The binder covers a patch of β-strands and an adjoining loop on a putative pyridoxamine 5'-phosphate oxidase domain protein from Betaproteobacteria. Leucine and isoleucine side chains lie across this surface, among polar and charged residues. The binder is a 92-residue minibinder that meets it with helices 1 and 3.

Target sequence: MPESIFKQISLDILRLHQKAVHSLLATQCSDCPEIHSAVFITLNGRYYVWLEHNPQNEPDTGILLIETEDASTRLSWITSARTVEKKDKLHQRVTAALQRRLRATKETFIQAANSRLIELTPRQGRLTTADNRDYTLSPSDLMKALYPAKQTIEEFAL

Starting binder sequence: RRRRRRRRRRRRVRRLFKALARAYRFALEFAAAEMLRLDSARSFRRVAKSRAELVALFRRLRRAFAGGRATERDVYRVLKRIFKLLDLIQSQ

Here is the predicted structure of the unmutated complex.
Amino acid sequence: MPESIFKQISLDILRLHQKAVHSLLATQCSDCPEIHSAVFITLNGRYYVWLEHNPQNEPDTGILLIETEDASTRLSWITSARTVEKKDKLHQRVTAALQRRLRATKETFIQAANSRLIELTPRQGRLTTADNRDYTLSPSDLMKALYPAKQTIEEFAL
Amino acid sequence: RRRRRRRRRRRRVRRLFKALARAYRFALEFAAAEMLRLDSARSFRRVAKSRAELVALFRRLRRAFAGGRATERDVYRVLKRIFKLLDLIQSQ
């Protein structure tokens, strides 16, 4: 992908992750699919979703869909999936990050005693921009868009 | 009581159907794009057939939903077929 095109879509990717709070998550484990609407956060290039009901099956694959409120920018991922155990230090870190995001977006989330935290690792993505152009995204593209090293404002202003 | 249980079930099915329709749209678009990259006539035909089967199954669900007869099981059946299509594509 040409660098100039990536700079354009990287802003769409970043804005989407700054603004979107809700996602659609479909998961699969041995022919036991589930589908949920859930709040998400992103940490270190992975997505974390709280499910209100305790799924009986350990998911291994996911489809994650994120869009702007008007659906003009849409990002879809095929992911691997796993449940994050409550004893894992990551669980506390992600829970704290989720609470900060909910306060910033004025969303409420009531954690059920049997709810579960699902980690989604992106594998293959598709971004649809407001002009209806589609882009294939890798996990590396996501990392570059979300965590750019020392980009100047002049590069984005062009 | 039976009316309340039926109403709750219908609301749940409606939510599930709307969510499924979004996953379905993604799966169709993804499969169409991946089919353009397949370099084997056999692989193309296998994916095209699986995609067509998904379309037929979703249309049946959509009709059942419009008639008020769709169930949660119907939704999960289509979702399972979505994952089968994605697995097939990935194995090509």

All structures and changes in binding described here come from computation, not from experiment.

At the start, helix 1 lays A19 and R22 against the target's L24, with R22 also forming a salt bridge to its E67. Further along, the binder's F26 and F30 cover a stretch running from the target's I63 and L65 to its R126. On helix 3, L79 and K80 meet the loop around the target's P33, F83 lies between that loop and the target's I63, and L86 rests on its I63 and I78. Every edit is made in the binder, and each step is compared with the running best, initially the starting design.

Step 1 combines E29H, E34D and Q90M, and comes out behind in the prediction. On helix 1, H29 settles against the target's R126, while the shorter D34 loses a faint contact with its Q124. M90, on helix 3, newly reaches the target's I78, R123 and Q124. The binder's K80 and F83 both lose the target's P33, which may outweigh these gains.

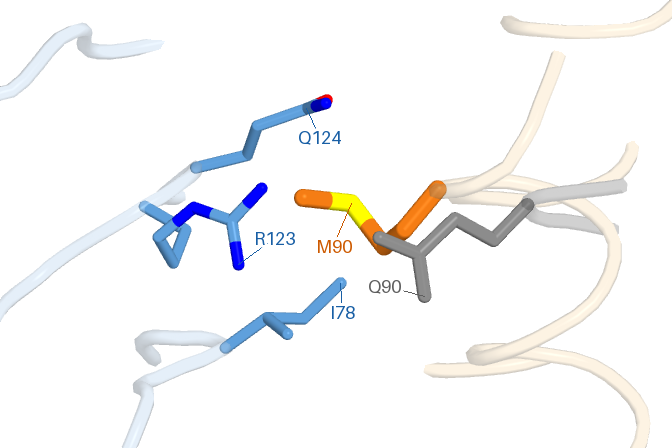
Q90M is shown with the target's I78, R123 and Q124, with the old side chain in gray, the new one in orange and target residues in blue. The close-ups each come from a single predicted structure, whose polar contacts are dashed; the text goes by what most predictions agree on, which may be fewer bonds.

Step 2, F65V, comes out ahead in the prediction and becomes the running best. Neither side chain at this helix 2 position holds a contact with the target. Elsewhere, the binder's F26 gains the target's R126 and Y76 gains its E34, while L79 loses its I35. The benefit is presumably indirect, perhaps through the way the helices fit together.

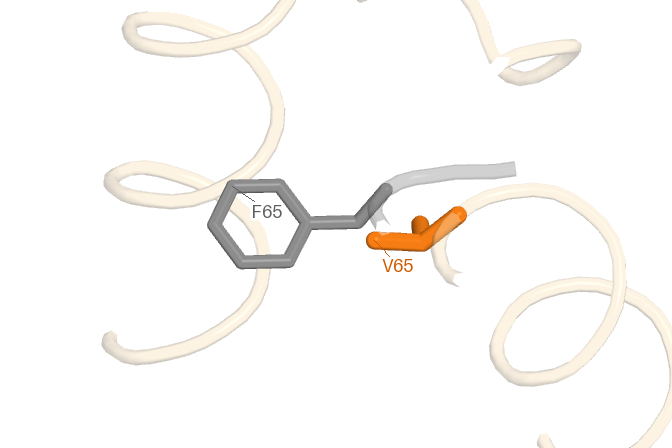
F65V is shown with no target residue close enough to draw.

With R22I, A33S and F83Y, step 3 falls far behind in the prediction. The binder cannot be placed reliably, so its new contacts are unknown. Isoleucine cannot keep the salt bridge from R22 to the target's E67, and tyrosine adds a hydroxyl to a ring closely surrounded by the target's A26, T27, Q28, P33, T61 and I63. Either could be costly, whereas the binder's A33 only grazes the target.

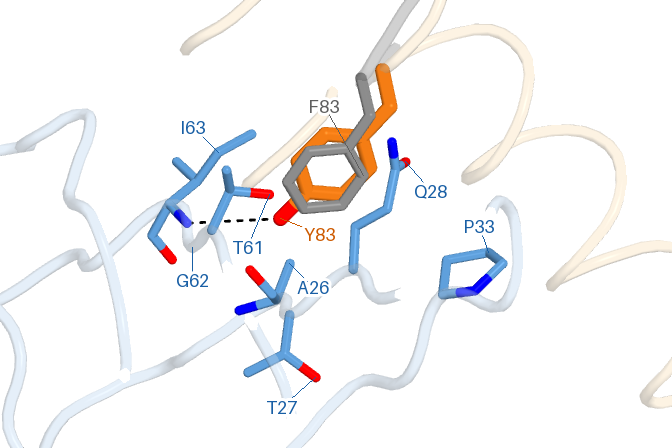
F83Y is shown among the target's A26, T27, Q28, P33, T61, G62 and I63.

Step 4 makes R25K, L79I and F83Y, and the prediction puts it far behind. Again no dependable binding arrangement emerges. K25 retains the positive charge that sits near the target's R74, and I79 brings a β-branched shape to a position beside its P33 and E34. F83Y, shared with step 3, is a suspect but is not isolated.

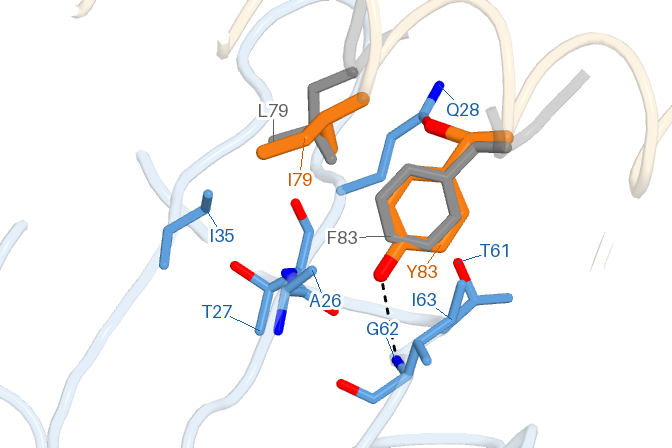
F83Y and L79I are shown with the target's A26, T27, Q28, I35, T61, G62 and I63.

E29W and F83N, in step 5, also come out far behind in the prediction. The binder's position on the target is uncertain. Tryptophan adds bulk where E29 brushes the target's R126, and a small, polar asparagine would probably leave much of the space around F83 unfilled.

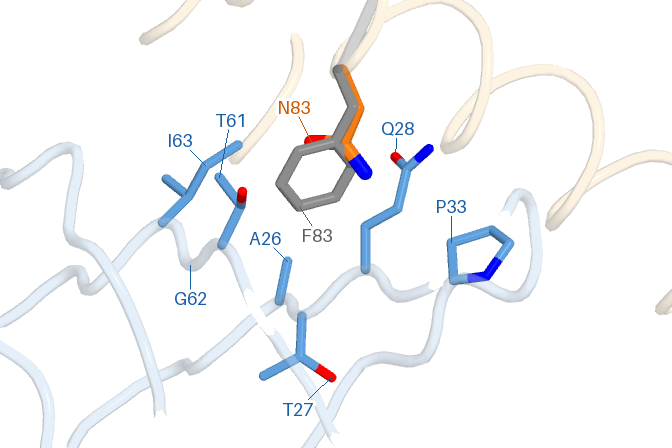
F83N is shown with the target's A26, T27, Q28, P33, T61, G62 and I63, with the variant laid onto the earlier design's pose.

Step 6 pairs A19G with F83L and ends far behind in the prediction. G19 loses the target's I35 and only skims its L24, and glycine also tends to weaken helices. L83 keeps just the target's Q28 and I63. Nonpolar character alone may therefore be insufficient at 83, although the two edits cannot be separated.

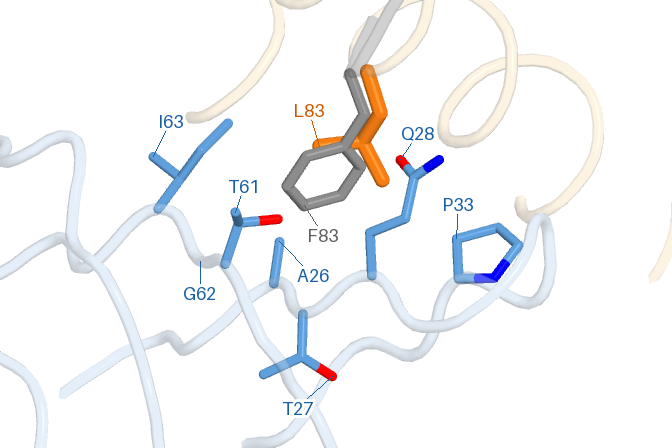
F83L is shown beside the target's A26, T27, Q28, P33, T61, G62 and I63.

In step 7, Y76K and K80D come out ahead in the prediction, and both join F65V in the running best. On helix 3, K76 gives up the tyrosine's hold on the target's P33 and E34, retaining only a light touch on P33. D80 stays against that proline and gains a hydrogen bond to the target's Q28. This bond may help, but D80 also brings negative charge close to the target's D31, and neither edit is tested alone.

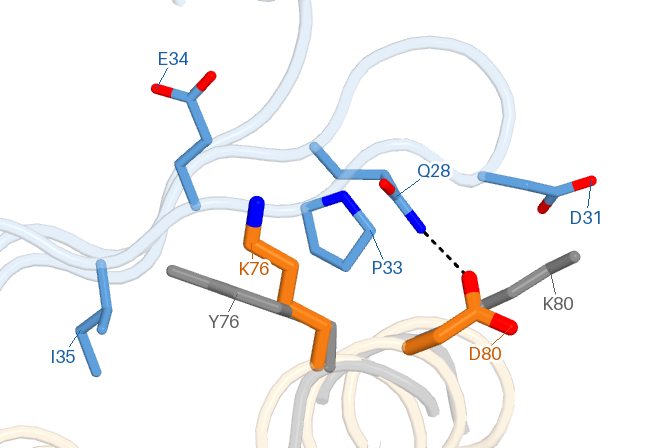
K80D and Y76K are shown with the target's Q28, D31, P33, E34 and I35.

The prediction places step 8, L16E, behind the running best. L16 on helix 1 only grazes the target's I35, while E16 sits firmly against it. Holding a carboxylate against a nonpolar side chain probably costs more in lost hydration than the closer contact returns.

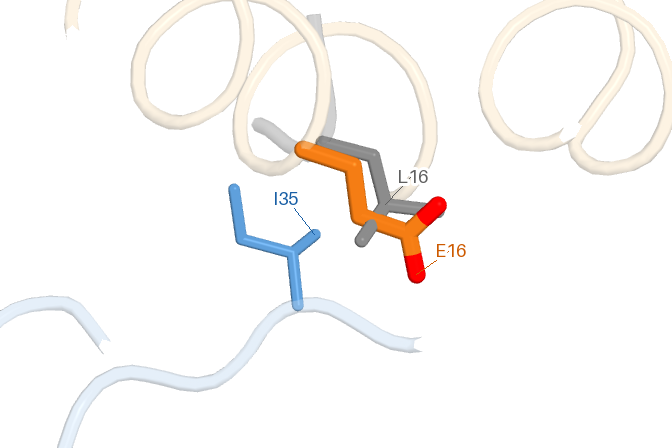
L16E is shown next to the target's I35.

Step 9 introduces F30Y and A66R, and comes out behind in the prediction. Y30 keeps the target's I78 and Q124 but loses its R126, which instead forms a salt bridge with the binder's E29. Position 66, on helix 2, stays clear of the target. These contacts do not show which edit is responsible.

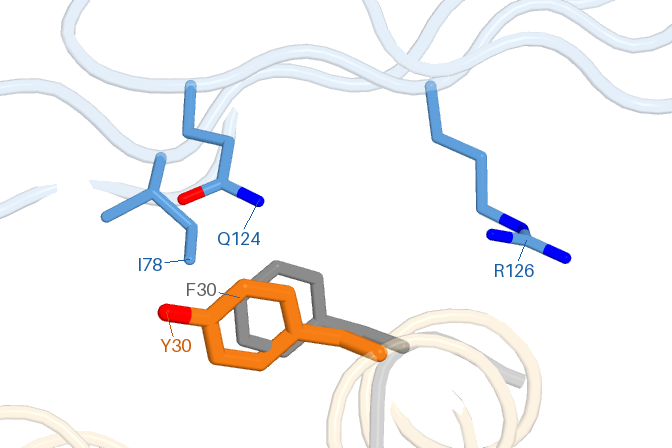
F30Y is shown with the target's I78, Q124 and R126.

L16Y, F26E and E34D leave step 10 about level in the prediction, and are not carried forward. The binder's Y16 and D34 hold no contact with the target. E26 loses the target's I63 and I78 but keeps its L65, hydrogen-bonds to its S76 and forms a salt bridge with its R126. The binder's F30 also extends onto the target's S76 and W77. These new interactions may compensate for the missing ring.

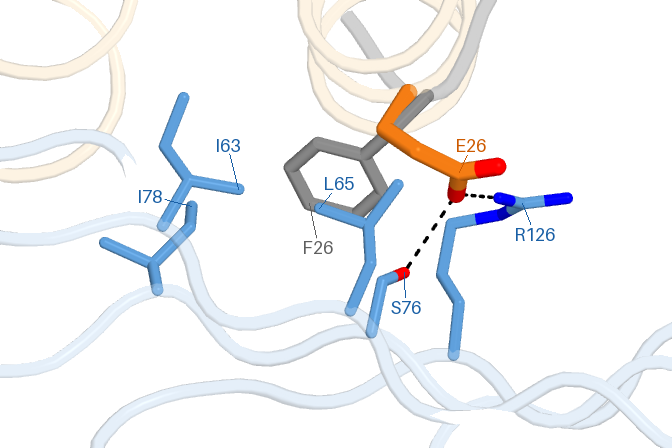
F26E is shown with the target's I63, L65, S76, I78 and R126.

Step 11, F30Y with Q90L, likewise comes out roughly even in the prediction, leaving the running best unchanged. Here Y30 keeps the target's I78, Q124 and R126 and adds a hydrogen bond to Q124, while L90 makes only glancing contacts nearby. Tyrosine thus appears to be tolerated at 30.

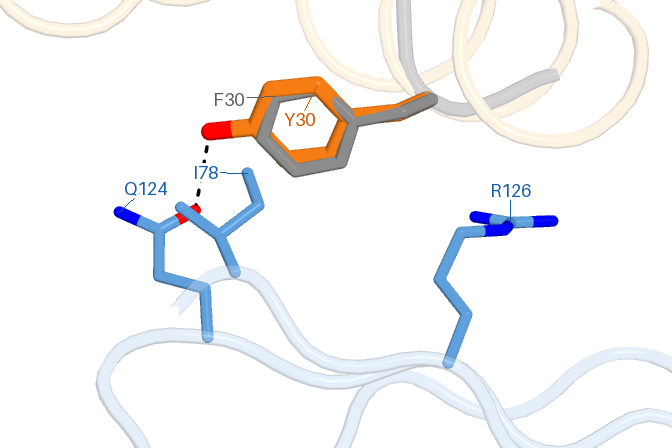
F30Y is shown beside the target's I78, Q124 and R126.

Step 12 brings together L16E, R25L and F83Y, and trails far behind in the prediction. The complex is too uncertain to reveal whether removing the binder's positive charge near the target's R74 helps. L16E is already unfavorable alone, and every variant carrying F83Y has lacked a reliable placement, which suggests that the site accommodates the extra hydroxyl poorly.

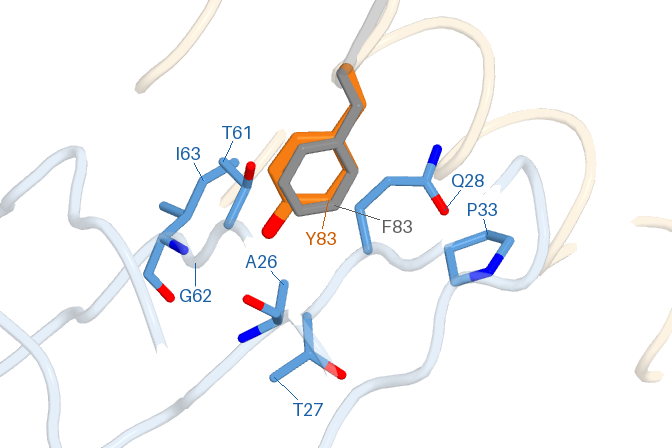
F83Y is shown with the target's A26, T27, Q28, P33, T61, G62 and I63, with the variant superposed on the earlier design's pose.

For step 13, with R22K, A23E and F30L, the prediction comes out far behind. K22 preserves the salt bridge to the target's E67. A23, which just reaches the target's L65, gives way to a glutamate pressed against its nonpolar L24, A26 and I63. L30 keeps the target's I78 but loses its Q124 and R126. Burying a charge and losing the ring's reach are both plausible costs.

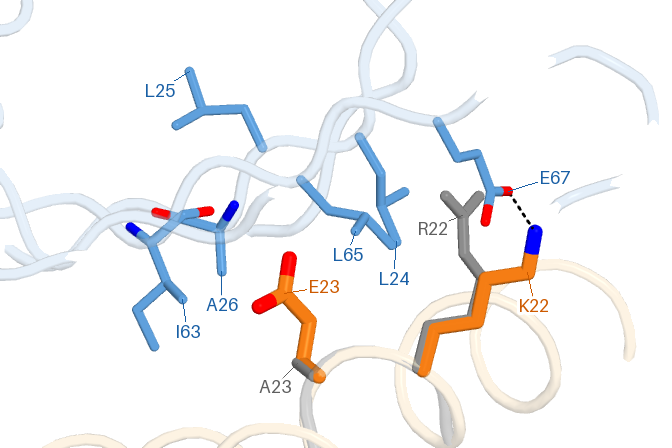
R22K and A23E are shown with the target's L24, L25, A26, I63, L65 and E67.

Step 14, R59E, comes out about level in the prediction and is not retained. This helix 2 position has no lasting contact with the target before or after, which probably explains why reversing its charge matters so little.

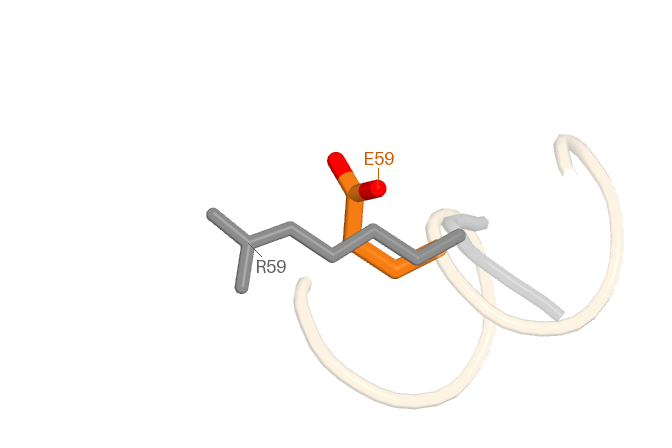
R59E is shown with no target residue within drawing range.

L16P and L86Q put step 15 far behind in the prediction. P16 touches the target's I35 as lightly as leucine does, but proline is likely to distort helix 1. Q86 loses the target's I63 and sets a polar amide against its I78. Either edit could account for the decline.

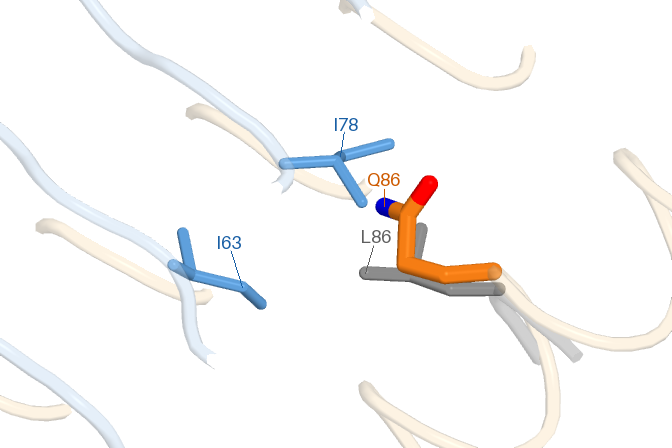
L86Q is shown with the target's I63 and I78.

Step 16 makes the edit L79M, which comes out far behind in the prediction. M79 keeps the target's A26 and P33 and trades its E34 for its I35, a modest shift that does not explain so large a loss. With L79I also part of a poorly ranked variant, the site may prefer leucine's particular shape.

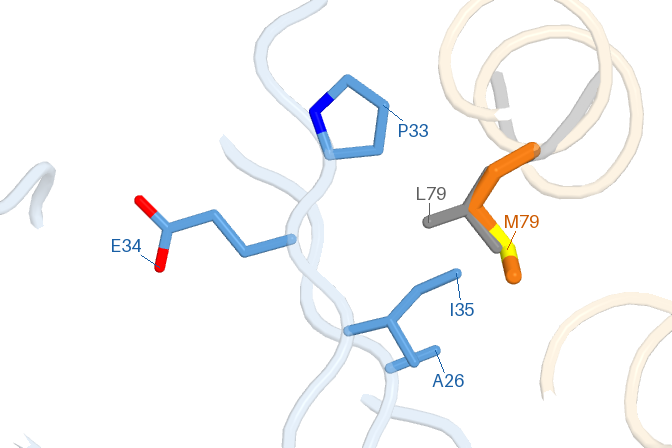
L79M is shown with the target's A26, P33, E34 and I35.

F26Q leaves step 17 far behind in the prediction. Q26 hydrogen-bonds to the target's S76 and the backbone of its Q124 and still touches its I78, but loses its I63, L65 and R126. Hydrogen bonds alone apparently cannot replace the ring. The glutamate of step 10 may fare better because it keeps the target's L65 and pairs with its R126, though other edits accompany it.

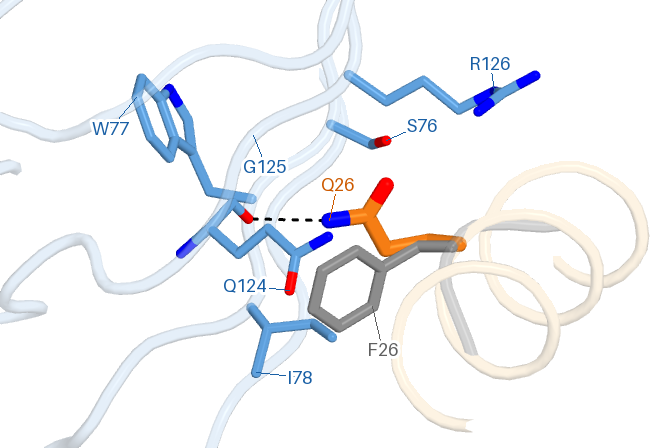
F26Q is shown with the target's S76, W77, I78, Q124, G125 and R126, with the old binder laid onto the new pose.

Step 18 combines A23I, F30Y and F44Y, comes out ahead in the prediction and becomes the running best. I23 fills a nonpolar space lined by the target's L24, A26, I35, I63 and L65, and the binder's L20 takes over the contact with I35 from A19. Y30 loses the target's R126 but hydrogen-bonds to its Q124, while Y44 on helix 2 remains away from the target. Since F30Y brings no gain in its other combinations, A23I is the likeliest contributor, though it is not isolated.

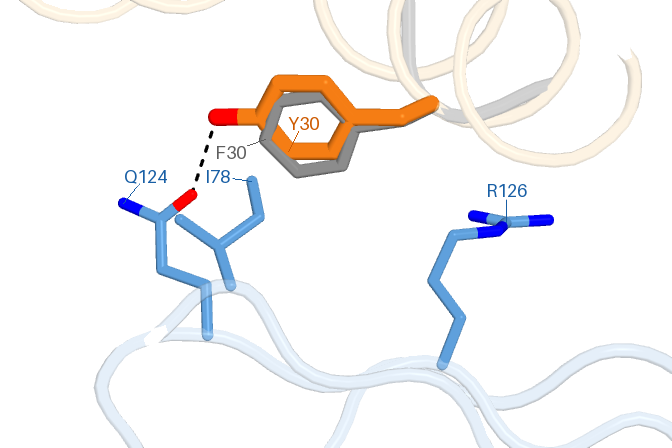
F30Y is shown against the target's I78, Q124 and R126.

This design is the overall best, carrying A23I, F30Y, F44Y, F65V, Y76K and K80D. It comes out far ahead of the starting design in the prediction, with a confidently modelled interface that also includes a salt bridge from the binder's K84 to the target's D31.

Final binder sequence: RRRRRRRRRRRRVRRLFKALARIYRFALEYAAAEMLRLDSARSYRRVAKSRAELVALFRRLRRAVAGGRATERDVKRVLDRIFKLLDLIQSQ

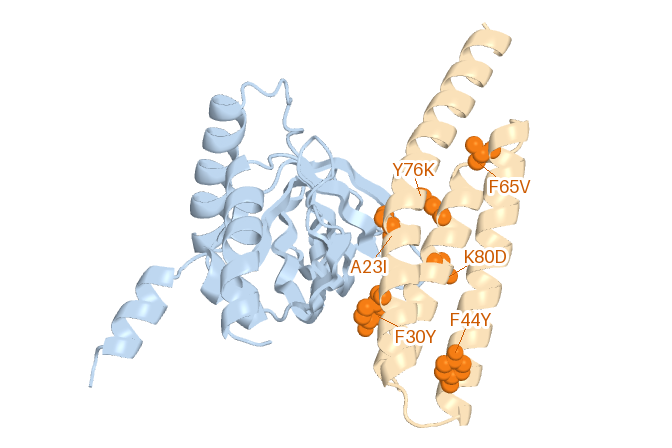
The whole final complex is shown with the target in pale blue, the binder in pale orange and the side chains that differ from the start as orange spheres.

Against this target, the predictions favor closely fitted nonpolar side chains on the strands, with polar partners around the edge. On helix 1, they favor isoleucine at 23 over the target's L24, I63 and L65, phenylalanine at 26 near its I63 and I78, and an aromatic ring at 30 beside its I78 and Q124. On helix 3, they favor leucine at 79 against the target's P33, phenylalanine at 83 between its Q28 and I63, and leucine at 86 on its I63 and I78. Every variant that replaces F83 ranks far behind, although each carries other edits too. At the rim, the best design pairs R22 with the target's E67, D80 with its Q28 and K84 with its D31.

The predictions argue most directly against methionine at 79, glutamine at 26 and glutamate at 16. Combined edits also caution against a charge at 23, a polar residue at 86, a smaller side chain at 30, and glycine or proline within helix 1. Added contact is not enough in itself, since the designs that come out ahead keep the nonpolar center intact and mostly match the chemistry of the surface they cover.